# Nanobody replacements against a DUF1893 protein

The target is a DUF1893 domain-containing protein from Bacteroidales.

Target sequence: MMQELIDTLHIEQCSLVILHEGNIRTFNGHGVRRLYNLINEEPELFLDAKLAVKAVGRSAARMMVDGGVAEVYADIISQQAFDVLRDAGIVVKCEKKVDHQTFLNIWRKLGEMAEAVA

Starting nanobody, numbered sequentially: QVQLVESGGALVQPGGSLRLSCAASGFISSYSQSRWYRQAPGKEREWVAYINYSGSDTSYEDSVKGRFTISRDDARNTVYLQMNSLKPEDTAVYYCAKYWLDSSGRVVASWGQGTQVTVSS

The predicted pose of the binder on its target:
């Protein structure tokens, strides 16, 4: 089941895939803003959900914990975010776990699109 | 307000079994998930088990897989942790937590006070 979400994430070139109550939904966009908007607009989507995400930082991890997420896969996750998810009992898997500075560098490049929106 | 009360903790010998209960008082929507955590003296609290709102999906921390089973009884507003083949390293205070959607559509959580499990010869 998680592998299907991971395949969807990579094949459809989206930033977030959510499995909730047997339904898979995909979302485009970068960074924590997409996740923040979904949590405020459709909080039920996250309760018991399984997520496949391109990048997870500490703020996104906290949102996932507060939303009751059950499992997360990330292509790239910061060490801080990994610890937040693990300590909260969210099953966490990743392709690459990186230190804080490396994650910020990757995040900055992704954030170039977010700056264009602002 | 929802209050969670754990019960069933006791002193048992290695190899023994216990069933913990986590009973909720007050209204919880049918879309609640539940988790068990434990904390041994001098250690950080650690996650033990998870069950989703329907009971169709469960997960466990590696050291308890095959020995512990989480289950739910929605008619009694209760979640259980069946603990078999208990080991001294399972000694801890066990806490339950529940997450659900309140009437405003927000995800909220509640925690119990804990129940002591002691495994020793």
């Amino acid at each position: 089941m998680m592998q299907e979400l991971i395949d969807t994430l990579h094949i459809e070139q989206c930033s977030l895939v959510i499995l909730h109550e047997g339904n898979i939904r995909t979302f485009n966009g970068h960074g924590v803003r997409r996740l923040y908007n979904l949590i405020n607009e459709e909080p039920e989507l996250f309760l018991d959900a399984k997520l496949a995400v391109k990048a997870v930082g500490r703020s996104a991890a906290r949102m996932m914990v507060d939303g009751g997420v059950a499992e997360v896969y990330a292509d790239i996750i910061s060490q801080q975010a990994f610890d937040v998810l693990r300590d909260a009992g969210i099953v966490v898997k990743c392709e690459k776990k990186v230190d804080h500075q490396t994650f910020l560098n990757i995040w900055r490049k992704l954030g170039e699109m977010a700056e264009a929106v602002a | 307000q929802v209050q969670l009360v754990e019960s069933g903790g006791a002193l048992v010998q290695p190899g023994g079994s216990l069933r913990l209960s986590c009973a909720a008082s007050g209204f919880i929507s049918s879309y609640s998930q539940s988790r068990w955590y434990r904390q041994a003296p001098g250690k950080e609290r650690e996650w033990v088990a998870y069950i989703n709102y329907s009971g169709s999906d469960t997960s466990y921390e590696d050291s308890v897989k095959g020995r512990f089973t989480i289950s739910r009884d929605d008619a009694r507003n209760t979640v259980y942790l069946q603990m078999n083949s208990l080991k001294p390293e399972d000694t801890a205070v066990y806490y339950c937590a529940k997450y659900w959607l309140d009437s405003s559509g927000r995800v909220v959580a509640s925690w119990g006070q804990g129940t002591q499990v002691t495994v020793s010869s």

All structures and binding changes are computed rather than measured, and each outcome reflects how a structure prediction model scores the variant's interface.

## R35F

The starting nanobody is the first template, the design to beat. Its CDR1 residue R35 hydrogen-bonds to the backbone of target V69 and G89. Phenylalanine here is predicted to destabilize the complex greatly. No reliable pose emerges, probably because the ring cannot donate hydrogen bonds to backbone carbonyls.

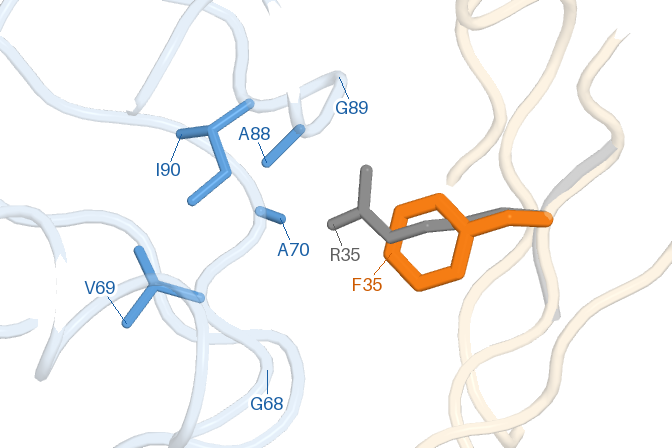
R35F overlaid on the template's pose near target V69 and G89, with the old side chain gray, the new one orange and target residues blue. Each close-up shows one of several predicted models, with close polar atoms joined by dashes; the description keeps to bonds found in a majority of the models.

## Y53T/L101Y

In CDR2, Y53 rests against target E21 and hydrogen-bonds through its backbone to target D48, while L101 in CDR3 touches target E44. Predicted affinity rises, and this variant becomes the template. T53 keeps the backbone bond, adds a side-chain bond to D48 and lies against target L47 and D48. Y101 bonds to target H20 and the E44 backbone, and touches E44 and L47. Either replacement could account for the gain.

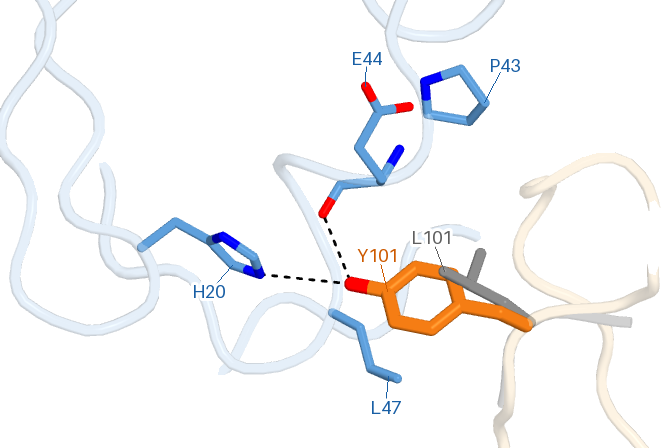
L101Y beside target H20, E44 and L47.

## D57W/V107K

In this template, D57 in CDR2 grazes target K50, and V107 in CDR3 sits against target L47 and G67. The pair is strongly disfavored by the calculation, which cannot place the nanobody with confidence. Losing an acid near K50 or putting a charge against L47 could each be responsible.

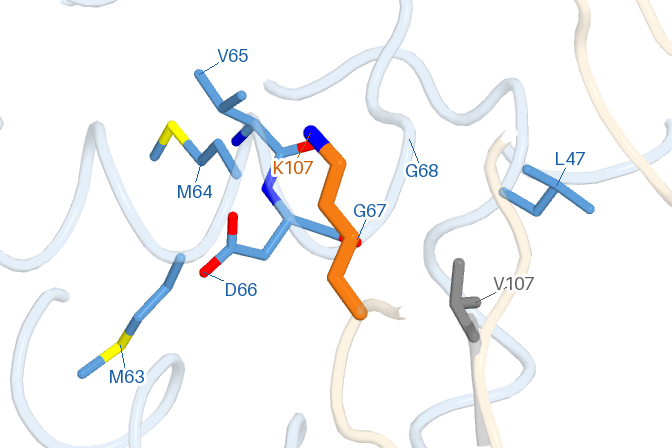
V107K overlaid on the template's pose near target L47 and G67.

## Y101R

Binder Y101 hydrogen-bonds to target H20 and the E44 backbone, and contacts E44 and L47. With arginine, predicted affinity falls sharply. The long side chain and its broad charged tip may fit poorly, but there is no dependable pose to show why.

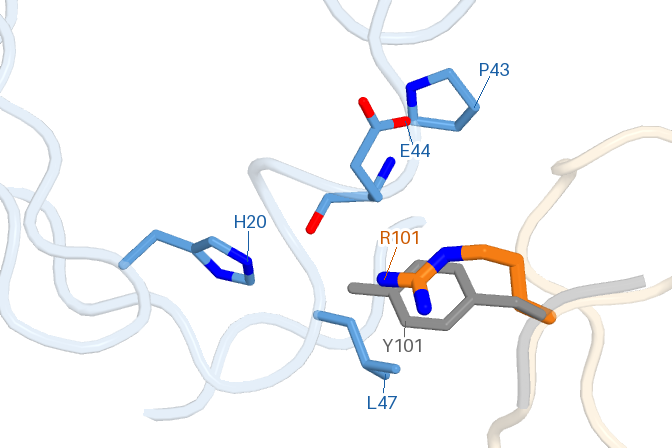
Y101R with target H20, E44 and L47.

## Q33M/Y99M

Q33 in CDR1 touches target L47 and G68 and hydrogen-bonds to D48 and the G68 backbone. Y99 in CDR3 leans on target D66 and G68. The double methionine variant is a far poorer predicted binder, with no trustworthy pose. Methionine offers neither an amide's hydrogen bonds nor a ring's flat surface, and either loss may matter.

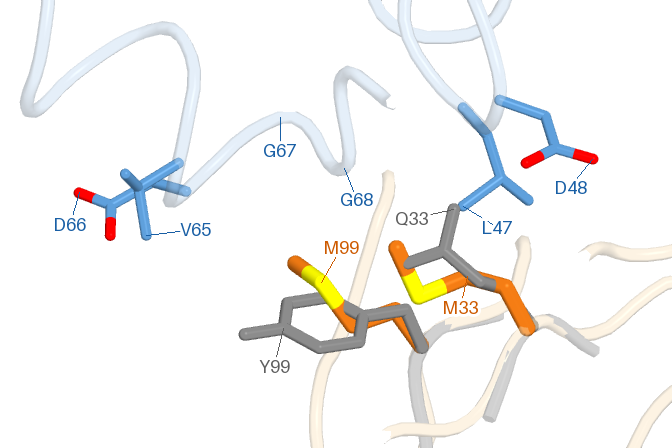
Q33M/Y99M near target L47, D48, D66 and G68.

## T53L

Binder T53 contacts target L47 and D48, bonding to D48 through both backbone and side chain. Leucine is inferior by the score. It retains the packing and the backbone bond, and binder Y99 gains contact with L47, so the missing hydroxyl bond to D48 is the likely cost.

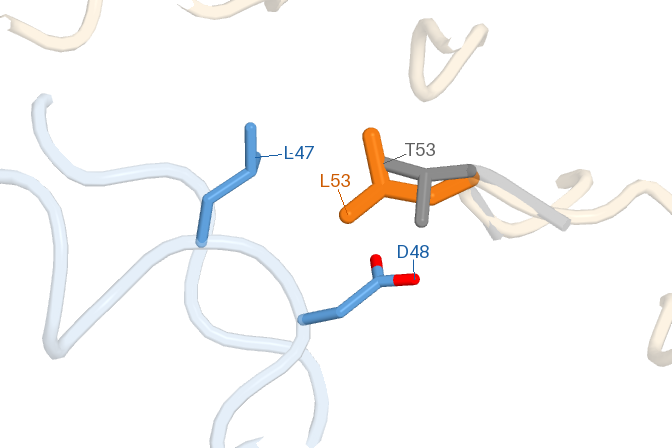
T53L beside target L47 and D48.

## Y31K

Y31 in CDR1 hydrogen-bonds to target E21. Lysine is predicted to stabilize the complex and joins the template. K31 only brushes target L47, so direct contacts do not explain the gain. A positive charge may suit this acidic part of the target.

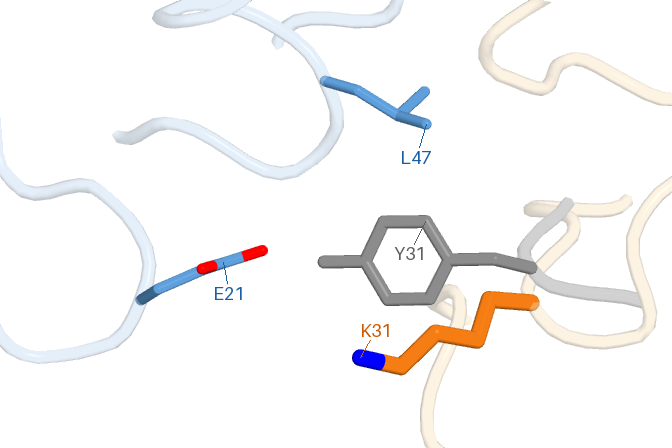
Y31K with target E21 and L47.

## Y50E

Y50 in CDR2 hydrogen-bonds to target D48 and lies against target A70. Glutamate is heavily disfavored by the calculation, leaving the binding mode uncertain. It plausibly gives up the ring's packing while placing a negative charge beside D48.

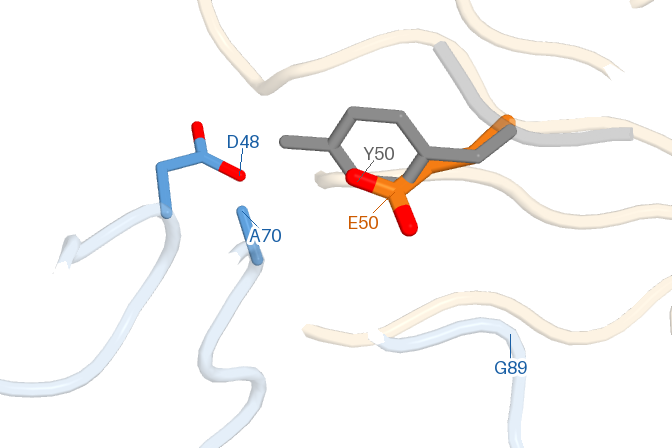
Y50E near target D48 and A70.

## V107L

Binder V107 nestles against target L47 and G67. Predicted affinity falls with leucine. L107 keeps both partners and binder Y101 gains packing and a hydrogen bond to the backbone of target P43, but binder Q33 no longer packs against target G68. The larger side chain may shift how the nanobody sits.

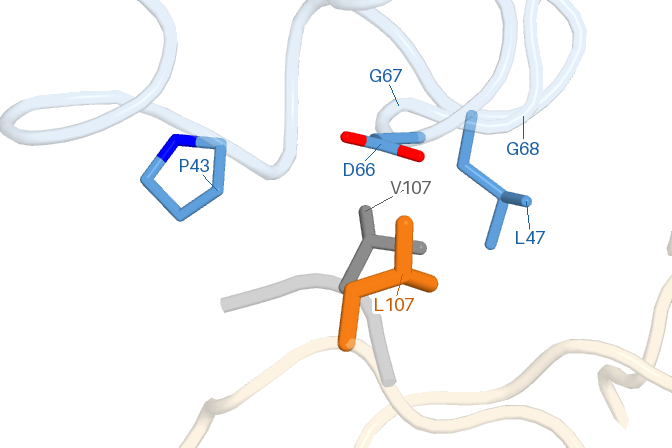
V107L beside target P43, L47 and G67.

## S54D

S54 in CDR2 has no consistent contact with the target. Aspartate leaves predicted affinity essentially unchanged, and the template keeps serine. D54 finds no partner either, which probably explains the indifference.

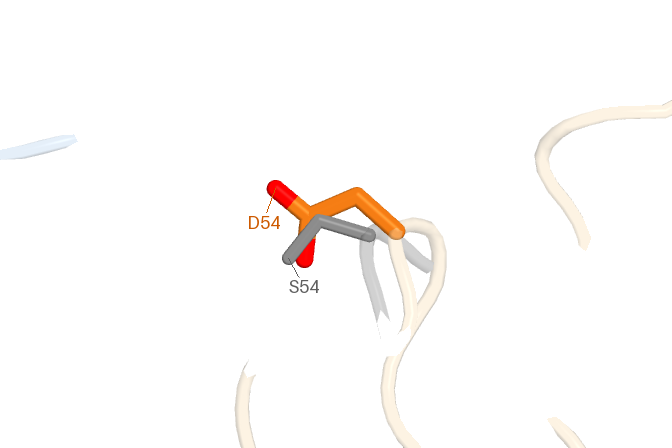
S54D, with no target residue close enough to draw.

## D57Y/W100I

Binder D57 forms a salt bridge with target K50, while W100 in CDR3 lightly touches target L47. This variant is far inferior by the score and has no reliable pose. Tyrosine cannot keep the salt bridge, but removing the large tryptophan could also alter the shape of CDR3.

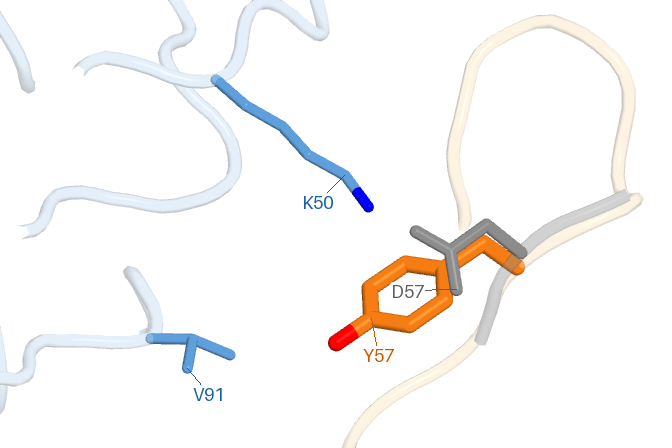
D57Y near target K50 and V91.

## N52R/Y101P

N52 in CDR2 rests on target D48, and binder Y101 engages target H20, E44 and L47. Together the replacements are predicted to destabilize the complex. R52 still touches D48 but forms no salt bridge, and P101 retains only E44. Lost contact with L47, proline's constraint on the loop or arginine's bulk could contribute.

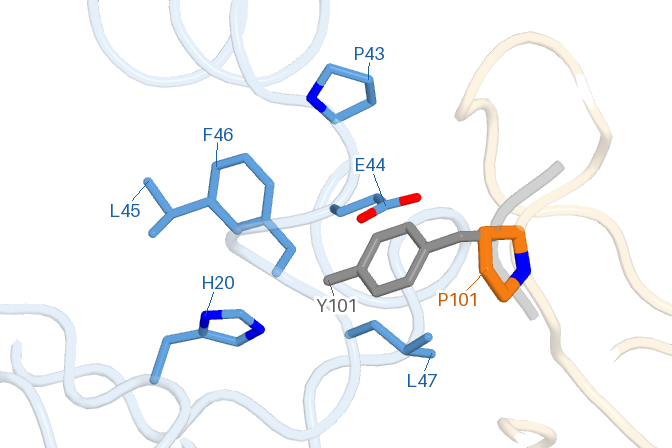
Y101P with target H20, E44 and L47.

## Y50H/D57S

Binder Y50 bonds to target D48 and touches A70, while binder D57 pairs with target K50. Predicted affinity falls steeply. Neither new residue holds a steady contact, and binder R35 loses its bond to target G89, although binder R106 gains one to target N40. Removing both CDR2 contacts probably loosens this side of the interface.

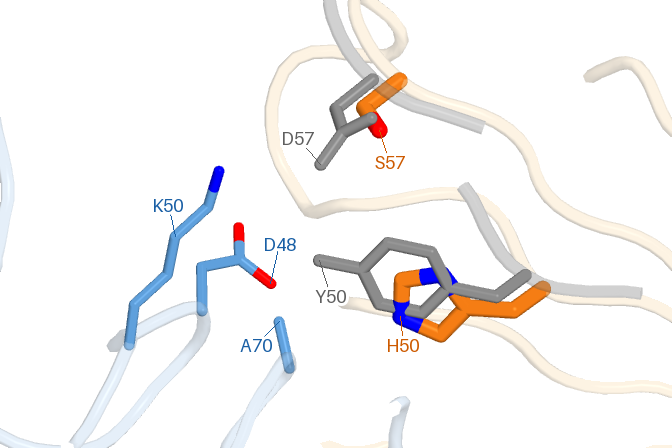
Y50H/D57S near target D48, K50 and A70.

## R35S

Binder R35 now hydrogen-bonds to the backbone of target V69, A88 and G89. The serine variant is a much poorer predicted binder and cannot be placed confidently. Serine can donate a hydrogen bond, but is presumably too short to span these backbone groups.

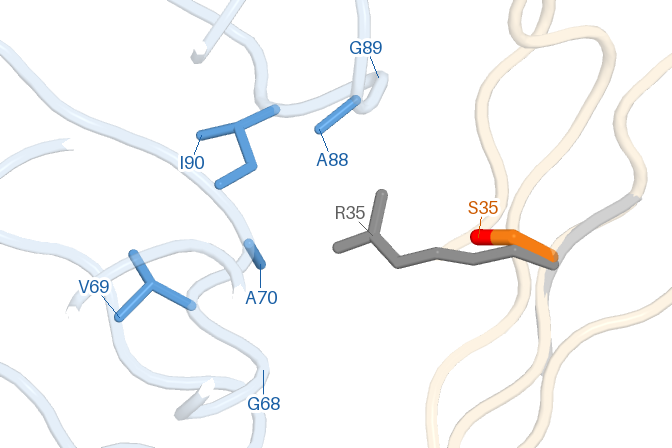
R35S overlaid on the template's pose near target V69, A88 and G89.

## T53S/Y101R

Binder T53 touches target L47 and D48 and bonds to D48, while binder Y101 meets target H20, E44 and L47. The combination is disfavored by the calculation. S53 preserves the hydrogen bonds but loses the packing, and R101 touches only E44. Reduced coverage of L47 from either position is a plausible cause.

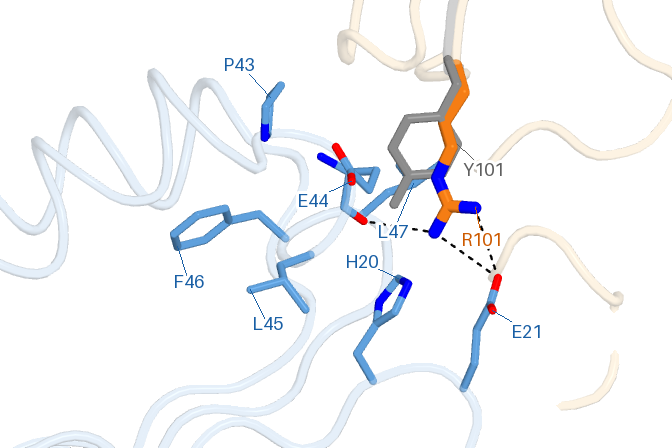
Y101R among target H20, E21, E44 and L47.

## Y101K

Binder Y101 lies against target E44 and L47, with hydrogen bonds to H20 and the E44 backbone. Lysine is about equal by the score, so the template stands. K101 only skims E44 and L47, suggesting that tyrosine's hydrogen bonds bring little net benefit. Positive charge alone therefore seems not to explain the arginine result.

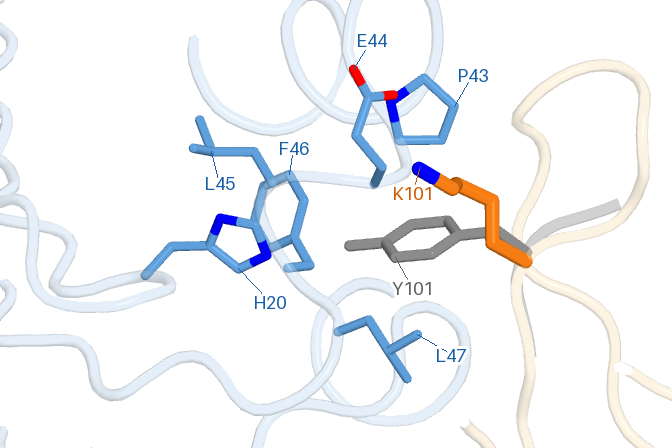
Y101K near target H20, E44 and L47.

## R35F with Y31K/Y53T/L101Y

Phenylalanine replaces binder R35 in the current template, where the arginine bonds to the backbone of target V69, A88 and G89. Predicted affinity again falls greatly, with no credible pose. Since neither a large ring nor a small hydroxyl substitutes, the site appears to need both reach and hydrogen-bond donors.

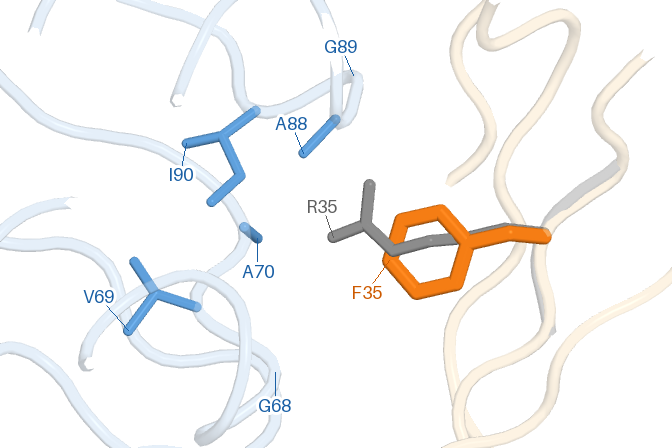
R35F overlaid on the template's pose beside target V69, A88 and G89.

## Y101L

This replacement restores the starting leucine in place of binder Y101, which bonds to target H20 and the E44 backbone and contacts E44 and L47. It is favored by the calculation and enters the template. L101 lies against E44 and L47 without hydrogen bonds, so nonpolar fit seems to matter more here. By inference, the earlier Y53T/L101Y gain probably came from T53.

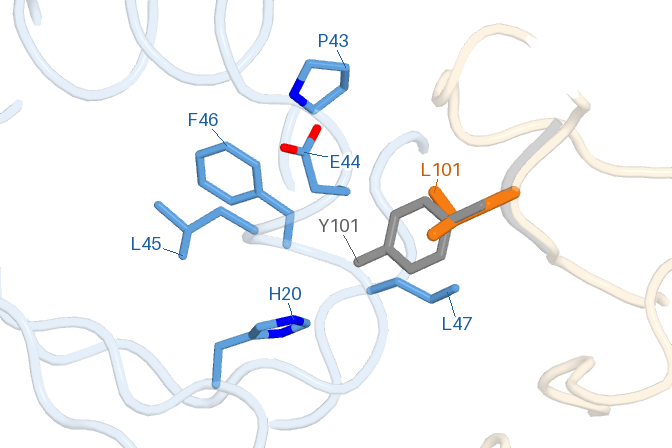
Y101L beside target H20, E44 and L47.

## L101K/V107L

Binder L101 contacts target E44 and L47, and binder V107 contacts target L47 and G67. The pair is predicted to destabilize the complex severely. Both positions keep their partners. K101 adds a hydrogen bond to target H20 and a salt bridge to E21, and L107 reaches target P43. However, binder Y37, Y50 and N52 lose their packing against target A88, A70 and D48, respectively. The local gains may come at the cost of seating the rest of the nanobody.

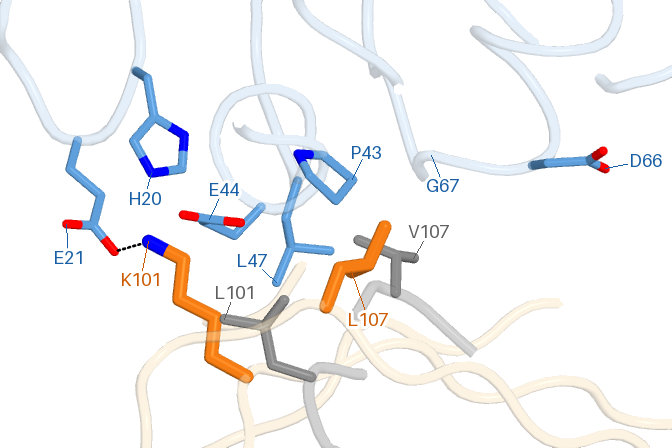
L101K/V107L with target H20, E21, P43, E44, L47 and G67.

## The Y31K/Y53T design

The best design differs from the start by Y31K/Y53T. It is a far better predicted binder, and its modelled interface is moderately confident.

Final sequence: QVQLVESGGALVQPGGSLRLSCAASGFISSKSQSRWYRQAPGKEREWVAYINTSGSDTSYEDSVKGRFTISRDDARNTVYLQMNSLKPEDTAVYYCAKYWLDSSGRVVASWGQGTQVTVSS

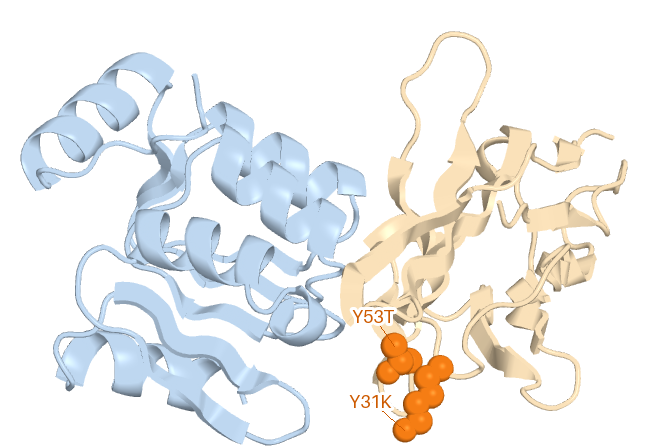
The final complex, with the target pale blue, the binder pale orange and the Y31K/Y53T side chains as orange spheres.

The predictions favor a binder that hydrogen-bonds to the target's exposed backbone, with arginine at 35 reaching V69, A88 and G89. Binder Q33 bonds to the backbone of target G68, while framework Y37 and W47, neither of them varied, cover target A88 and G89. Target D48 is best served by neutral hydrogen-bond donors: binder Q33, Y50 and the small hydroxyl-bearing T53. Binder D57 supplies an acid for target K50, though the evidence for Q33 and D57 comes only from paired replacements.

Around target L47, the calculation prefers closely sized nonpolar side chains, leucine at binder position 101 and valine at 107. It also prefers lysine to tyrosine at 31 and tolerates aspartate at 54. It argues against replacing R35, putting an acid at 50, removing the hydroxyl at 53, using arginine at 101 or enlarging 107. Extra contacts from CDR3 bring no predicted benefit when packing elsewhere is lost.